A protein surface crowded with charged side chains poses an awkward chemical problem. Water already solvates those groups well, so a binder has to repay each one it covers with a suitable partner, while finding what nonpolar surface it can. The target here, an XkdN-like protein from Brevibacillus, presents such a site across helices and loops, and the binder is an antibody Fv. Every structure and effect on binding described here comes from computation, and none from experiment.

Target sequence: MTDDLLKALLDADKKPEKEVPLKRFGTFRIRALDDQEIEDSQERATFGKTVDQTKKALIMIQKATIEPDWSHPDLLAKYETQDPVKVVEKTLLPGERIKLVSEILDLSGYDIGTAVDQVKN

Starting Fv: VH: QVQLVQSGAEVKKPGSSVKVSCKASGGTSRSGLVSWVRQAPGQGLEYLGWILRTEPKTKYNEKFKGRVTITADKSTSTAYMELSSLRSEDTAVYYCARNSPSSPSSYGFDYWGQGTMVTVSS VL: DVVMTQSPLSLPVTLGQPASISCRSSQSVALSNGDSLLYWFQQRPGQSPRRLIYKASNRASGVPDRFSGSGSGTDFTLKISRVEAEDVGVYYCMQVMHFPFTFGQGTKLEIK

The two are predicted to dock like this:
């Protein structure tokens, strides 16, 4: 085992963060999701035996976003909801959702092919 | 921090209107949301509605829709609640409430005005 | 409208003893993520309400740690581990999940 690999393992951040630029809004900050959070996103988006992939993506974005605060009271009031997932839905364009989910999955250790399957499936 | 100062007590006759002001001073609020709540003497609290000053947008408790109007003047950091067609049952202390800049929850209610007593008597 | 029911409505307590106040909602006030949008307020005599607890269990800034909240969904509890003289007042639960937002009837805490 190399010294560099050992140092990398000792220094590992369980939930890395990154910035994601969005053309309309500037910079978002996101974090990685763990297995439980991805599974919860799927469970909350499952109706019967069918997974609503759009809703799963919205829940993942809501969970992973450090900045902005999707629960900001002005946003909730603007969209007349108490559900920050609904704020995500009402605020973001479909392409912005895809970009954010792709970055969230990449940060969570998925490759590009796997990230597309998680969103589609 | 943020202080909410309301207009003074009022005595009104049935059928008239009242307009209560709520001015924010001190500190910086990061929310444009102002809520209004009332409390009849010896009774509990009742929610009237809110204004989001930045849109602007309002939402009213259906019980009071048609009689309550909530407005704001952003240049003076003042919100207003007007209640028309007053009845004796409208006798209450009226409060405004806002979020703190660092509130971690929706609709906050961190800061309350001192209250404005409105008495409706013939 | 969501009905919030508090129990008891009157709560005489010996100084230094614990106090417990129940709040029940007629509908769930929980988001799908599990957070319950339930607040607790204290109103001392002659004063405006003061927020004690947000999202069922989180103490607001400056609230002593003898105050704690618990519960989820429809059943909630406010506890004071050791009642002090300054705790006299009326305590309200409030739901902010369903518009219009609604309060419980209040629980008047008194030192006996």
């Amino acid at each position: 085992m190399t010294d560099d690999l050992l140092k990398a393992l000792l220094d590992a951040d369980k939930k890395p963060e990154k910035e994601v630029p969005l053309k309309r809004f500037g910079t978002f900050r996101i974090r990685a999701l763990d297995d439980q959070e991805i599974e919860d996103s799927q469970e909350r988006a499952t109706f019967g035996k069918t997974v609503d992939q759009t809703k799963k993506a919205l829940i993942m974005i809501q969970k992973a976003t450090i900045e902005p605060d999707w629960s900001h009271p002005d946003l909730l009031a603007k969209y007349e909801t108490q559900d920050p997932v609904k704020v995500v839905e009402k605020t973001l364009l479909p392409g912005e959702r895809i970009k954010l989910v792709s970055e969230i999955l990449d940060l969570s250790g998925y490759d590009i092919g796997t990230a597309v399957d998680q969103v589609k499936n | 921090q943020v202080q909410l100062v309301q207009s003074g007590a009022e005595v009104k006759k049935p059928g008239s209107s009242v307009k209560v002001s709520c001015k924010a001073s001190g500190g910086t609020s990061r929310s444009g949301l102002v809520s209004w709540v009332r409390q009849a003497p010896g009774q509990g609290l009742e929610y009237l509605g809110w204004i989001l000053r930045t849109e602007p947008k309002t939402k009213y408790n259906e019980k009071f829709k048609g009689r309550v109007t909530i407005t704001a003047d952003k240049s003076t950091s003042t919100a207003y609640m007007e209640l028309s067609s007053l009845r004796s049952e409208d006798t209450a202390v009226y409060y405004c409430a806002r979020n703190s800049p660092s509130s971690p929850s929706s609709y906050g209610f961190d800061y309350w005005g001192q209250g404005t007593m409105v008495t409706v008597s013939s | 409208d969501v009905v919030m029911t508090q129990s008891p409505l009157s709560l005489p307590v010996t100084l230094g003893q614990p106090a417990s106040i129940s709040c029940r909602s007629s509908q769930s006030v929980a988001l799908s993520n599990g957070d319950s949008l339930l607040y607790w307020f204290q109103q001392r005599p002659g004063q405006s309400p003061r927020r004690l607890i947000y999202k069922a269990s989180n103490r607001a800034s400056g609230v002593p740690d003898r105050f704690s909240g618990s519960g989820s969904g429809t059943d909630f509890t406010l506890k004071i581990s050791r009642v002090e003289a300054e705790d006299v007042g009326v305590y309200y639960c409030m739901q902010v999940m369903h518009f219009p937002f609604t309060f419980g009837q209040g629980t008047k805490l008194e030192i006996k």

Numbering is sequential along each chain and follows no antibody scheme. Binder residues are marked heavy or light, and unmarked residues are the target's. Each variant is built on the best design so far, the parent, and compared with it.

At the start, heavy S31 and G32 in CDR-H1 hydrogen-bond to D74. CDR-H2 covers A77 and forms salt bridges with K78 and E80, while CDR-L1 reaches R44, Q82 and D83.

The first variant combines heavy N99->M and heavy S105->F in CDR-H3, and is expected to hurt badly. In the parent, heavy N99 rests against P73 and heavy S105 has no stable contact. The variant cannot be placed reliably on the target, so neither larger side chain can be singled out.

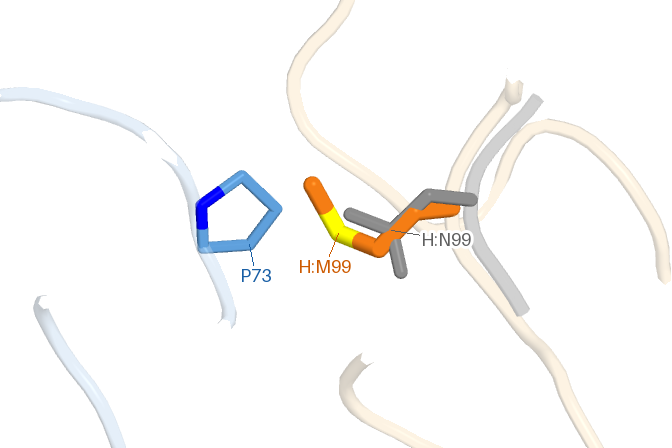
Heavy N99->M beside P73, overlaid on the parent's pose, with the old side chain gray, the new one orange and target residues blue. Only one of the repeated predictions is pictured each time, with dashes for its possible hydrogen bonds; the description keeps to bonds found in a majority of the models.

Heavy S31->H is expected to hurt. The serine's hydrogen bond to D74 disappears, and histidine only grazes H72 and D74. The ring can donate a hydrogen bond, but probably fits this spot less well than a small side chain.

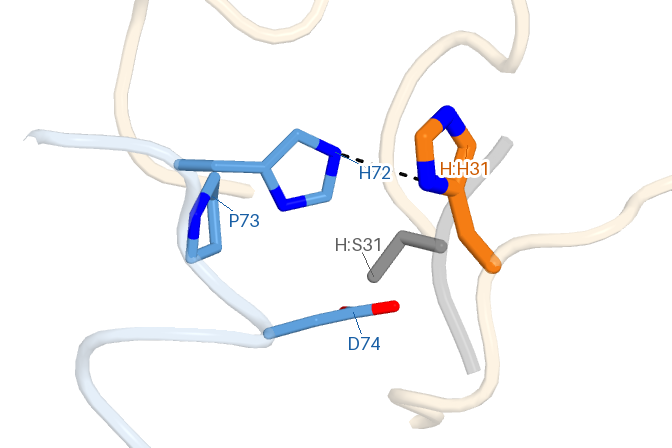
Heavy S31->H near H72, P73 and D74.

Pairing heavy R30->K with heavy S31->T is also expected to hurt. The parent's arginine only brushes H72 and D74, while its serine bonds to D74. Charge and hydroxyl are both preserved, but with no dependable pose, the loss goes unexplained.

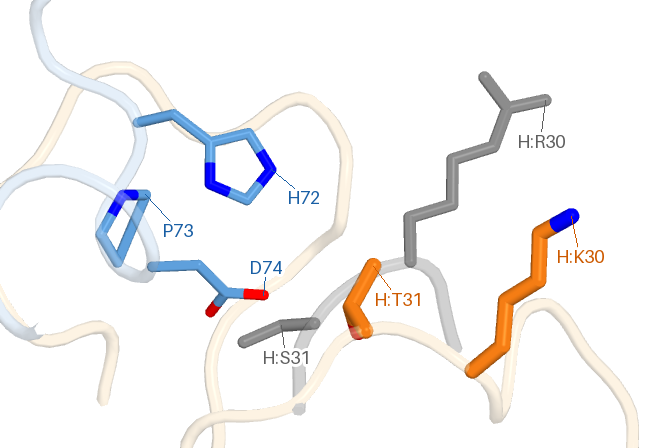
Heavy R30->K and S31->T with H72, P73 and D74.

Heavy L33->Y with light S32->F is expected to hurt severely. The leucine lies at the fringe of P73, D74 and A77, and the serine hydrogen-bonds to R44. Phenylalanine cannot keep that bond, and either ring might crowd the interface, though the variant's placement is uncertain.

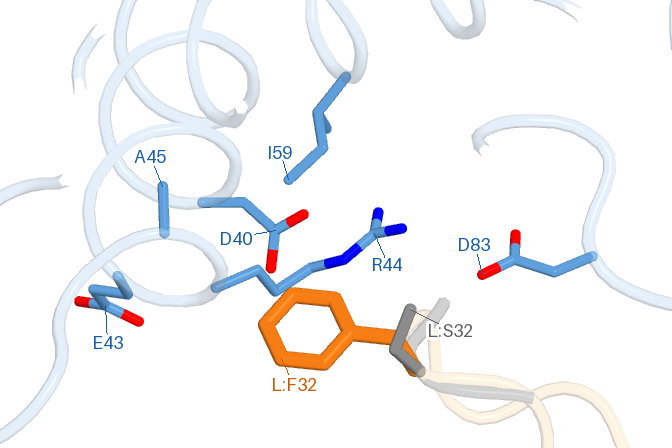
Light S32->F on the parent's pose, near D40, R44, I59 and D83.

Heavy S31->V plus light N33->S is expected to make little difference. Valine merely skims D74, and the backbone bond from heavy G32 to D74 is lost too. Light position 33 stays marginal to R44. The contacts do not explain why losing two hydrogen bonds is tolerated, and the parent stays.

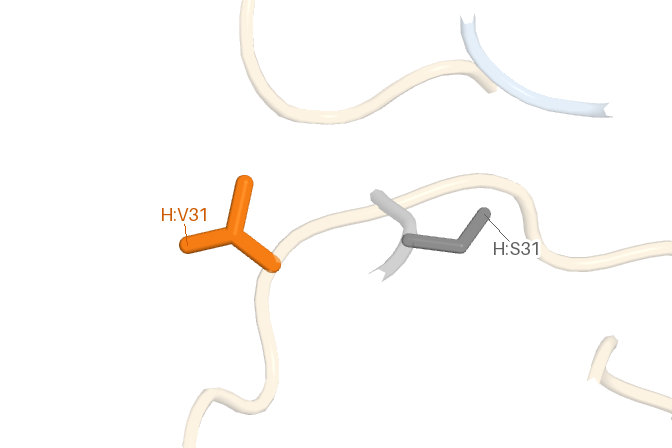
Heavy S31->V, with the parent overlaid on the new pose and no target residue close enough to draw.

Together, heavy S31->R and heavy S105->Y are expected to hurt greatly. Arginine might seem a natural partner for D74, but it replaces a compact hydrogen-bond donor, while tyrosine adds bulk where there was no lasting contact. No trustworthy pose emerges to separate their effects.

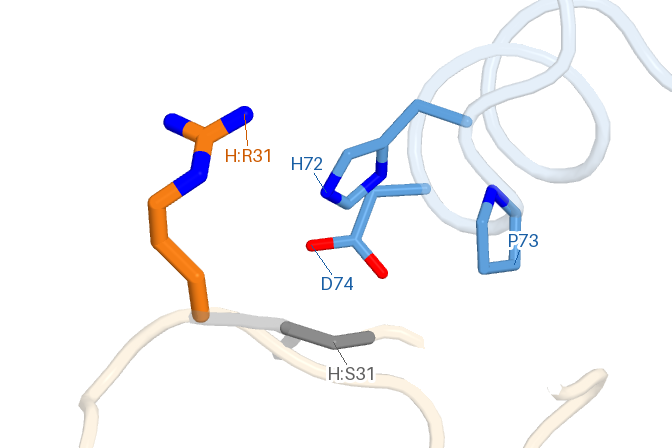
Heavy S31->R near H72, P73 and D74.

Light A30->E with light L37->N is expected to help. Where alanine had no regular partner, glutamate forms a salt bridge with R44. Asparagine gives up most of the leucine's packing against Q82, and light S32 gains a hydrogen bond to D83. The new charge pair is a plausible cause, though neither substitution is tested alone. Both carry forward.

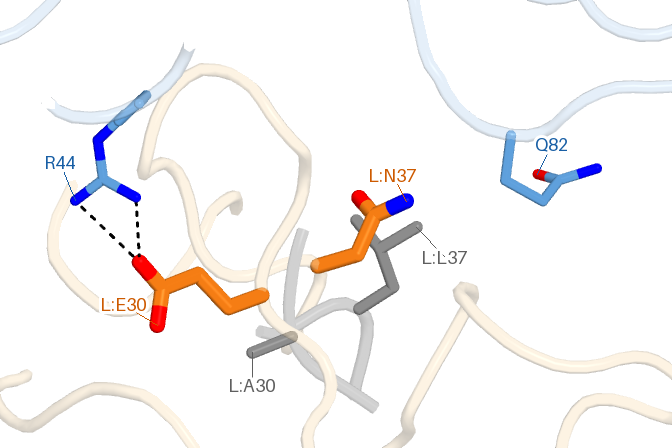
Light A30->E and L37->N with R44 and Q82.

On this new parent, heavy L33->K and light L31->H are expected to hurt sharply. Heavy L33 now lies against P73 and bonds to D74 through its backbone, while light L31 covers D83 and P84. Polar replacements may suit these proline contacts poorly, but there is no reliable pose to check.

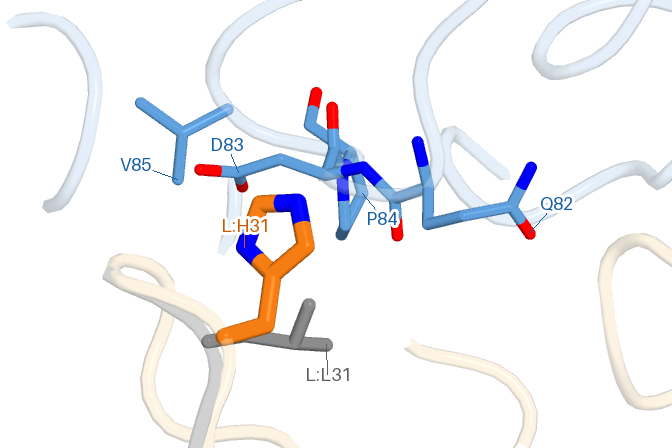
Light L31->H on the parent's pose, beside Q82, D83, P84 and V85.

Heavy K57->F combined with heavy Y107->D is expected to hurt badly. The lysine forms a salt bridge with E80 and a hydrogen bond to the K78 backbone, and the tyrosine leans on S71. The variant's pose is unresolved, but phenylalanine can make neither polar contact, and aspartate adds negative charge to a site already rich in it.

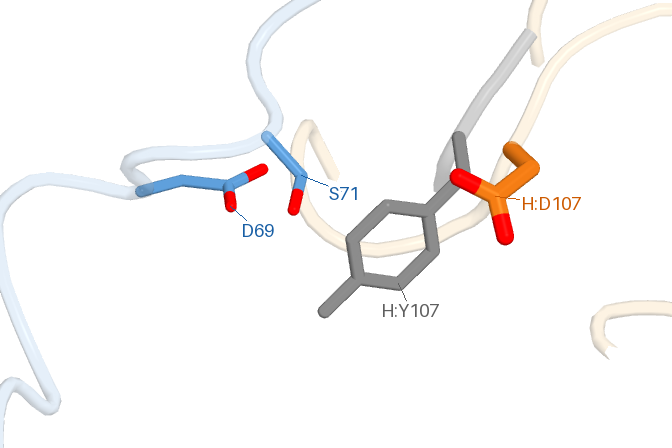
Heavy Y107->D near D69 and S71.

Heavy G32->N is expected to be neutral. Asparagine keeps the backbone hydrogen bond to D74 and adds another through its side chain. That bond may only repay the cost of taking the amide out of water, and glycine stays.

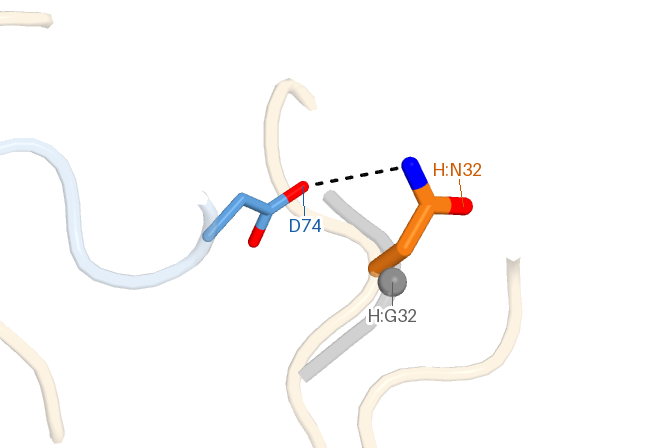
Heavy G32->N beside D74.

Heavy Y107->F is expected to help. Tyrosine sat against S71, whereas phenylalanine nestles among P73, L76, A77 and Q82. Without a hydroxyl to satisfy, the ring can probably settle into this largely nonpolar patch. Light S32 also gains a backbone bond to D83 and contact with V85. This variant becomes the parent.

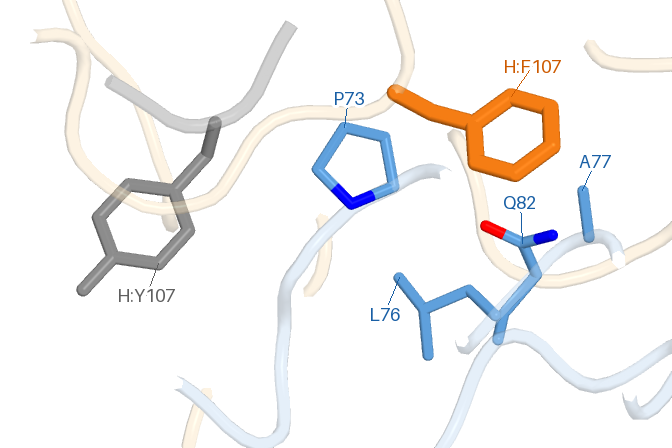
Heavy Y107->F among P73, L76, A77 and Q82, with the parent overlaid on the new pose.

Heavy E55->W together with light M97->S is expected to help as well. In this parent the glutamate lies against K78 without its original salt bridge, and tryptophan keeps that packing, perhaps offering the lysine's hydrocarbon stem a broader face. Light position 97, in CDR-L3, hardly reaches Q82 either way. Elsewhere, heavy T54 gains a hydrogen bond to D74, heavy K59 regains its salt bridge with E80 and light L31 returns to Q82, while light K55 loses a bond to S71. The credit cannot be divided, and both substitutions are kept.

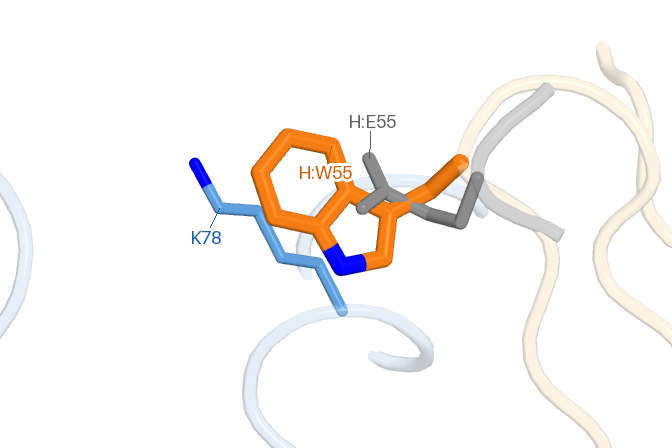
Heavy E55->W beside K78.

No real change is expected from heavy S103->R with heavy S106->G. Neither serine nor arginine at heavy 103 holds on to the target. Heavy 106 bonds to S71 backbone to backbone, which glycine can also do. The parent is retained.

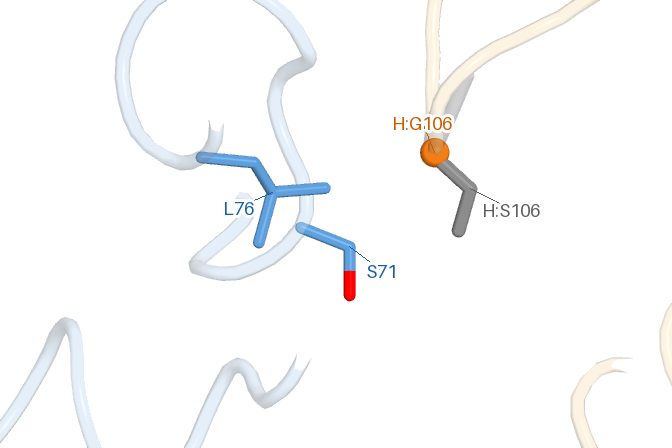
Heavy S106->G with S71 and L76.

Light L31->T is expected to hurt. Packing shifts from Q82 and D83 to D83 and P84, and a new hydrogen bond from light N37 to the Q82 backbone does not compensate. Leucine's longer, nonpolar side chain probably covers this stretch better.

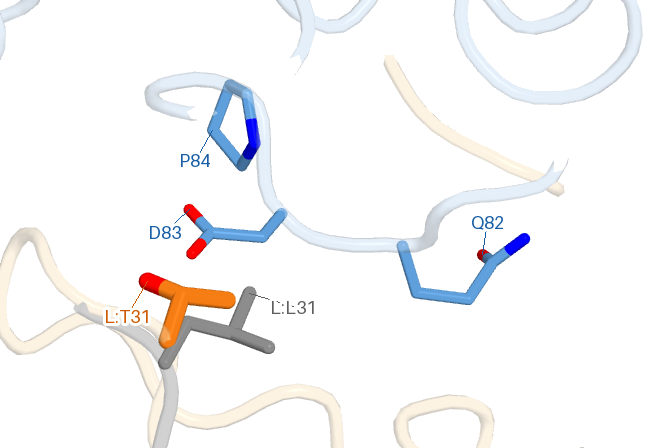
Light L31->T near Q82, D83 and P84.

Light S32->A plus light N33->F is expected to hurt a great deal. By now the serine bonds to D83 through both side chain and backbone and touches V85, while the asparagine hydrogen-bonds to Q62 and, through its backbone, K63. The variant has no credible pose, but neither replacement can supply those side-chain bonds.

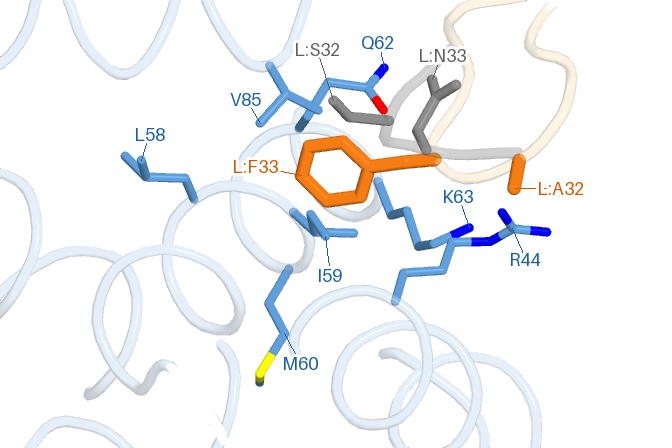
Light S32->A and N33->F on the parent's pose, near R44, Q62, K63 and V85.

Heavy S103->R and light L31->T, now combined, are expected to hurt. Arginine again finds no steady partner, and threonine repeats its shift toward P84, with the same bond from light N37 to Q82. Since threonine alone fares similarly, it is the likely cause.

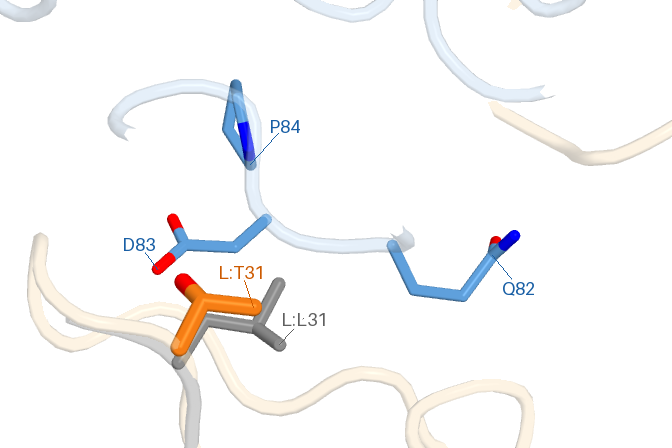
Light L31->T in the paired variant, with Q82, D83 and P84.

Heavy T54->H with heavy S106->M is expected to hurt severely. Histidine preserves the hydrogen bond to D74. Methionine, however, loses the backbone bond to S71 and only brushes P73, and heavy F107 loses its own contact with P73. This suggests a displaced CDR-H3, though the histidine may contribute.

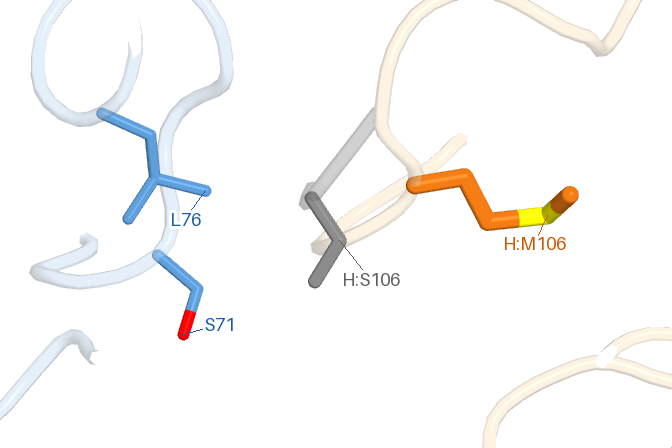
Heavy S106->M with S71 and L76.

The best design carries heavy E55->W and Y107->F with light A30->E, L37->N and M97->S. It is predicted to bind far better than the start, and its interface is modelled with confidence.

Final Fv: VH: QVQLVQSGAEVKKPGSSVKVSCKASGGTSRSGLVSWVRQAPGQGLEYLGWILRTWPKTKYNEKFKGRVTITADKSTSTAYMELSSLRSEDTAVYYCARNSPSSPSSFGFDYWGQGTMVTVSS VL: DVVMTQSPLSLPVTLGQPASISCRSSQSVELSNGDSNLYWFQQRPGQSPRRLIYKASNRASGVPDRFSGSGSGTDFTLKISRVEAEDVGVYYCMQVSHFPFTFGQGTKLEIK

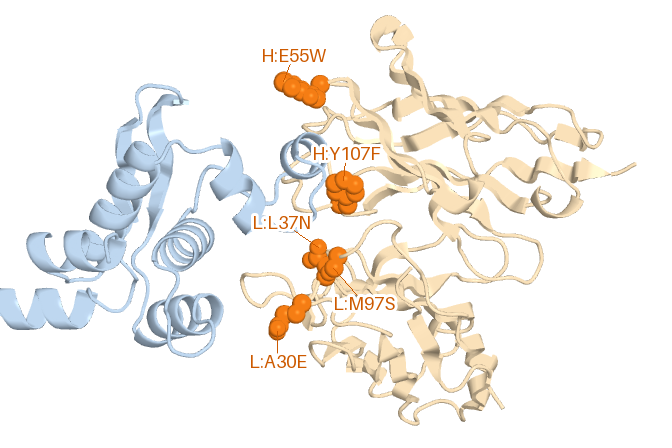
The final complex, with the target pale blue, the binder pale orange and the substituted side chains as orange spheres.

The predictions favor a binder that covers the nonpolar patch at P73, L76 and A77 and pairs up the charges around it. Phenylalanine at heavy 107 is the one gain traced to a single substitution, and heavy L33, W50, L52 and N99 share that patch. Nearby, the favored design places heavy W55 against K78, heavy K57 and K59 opposite E80, and light E30 opposite R44, although the tryptophan and glutamate each arrive with a second substitution.

Compact polar residues supply the hydrogen bonds: heavy S31 and T54 to D74, light S32 to D83, and light N33 to Q62. Light 31 does best as leucine, and heavy 106 as a serine or glycine whose backbone meets S71. The predictions discourage histidine at heavy 31 and threonine at light 31. Less directly, paired substitutions warn against bulky side chains at heavy 31, 99, 105 and 106 or light 32 and 33, and against giving up heavy L33 or K57. An extra hydrogen bond alone is no guarantee of better predicted binding.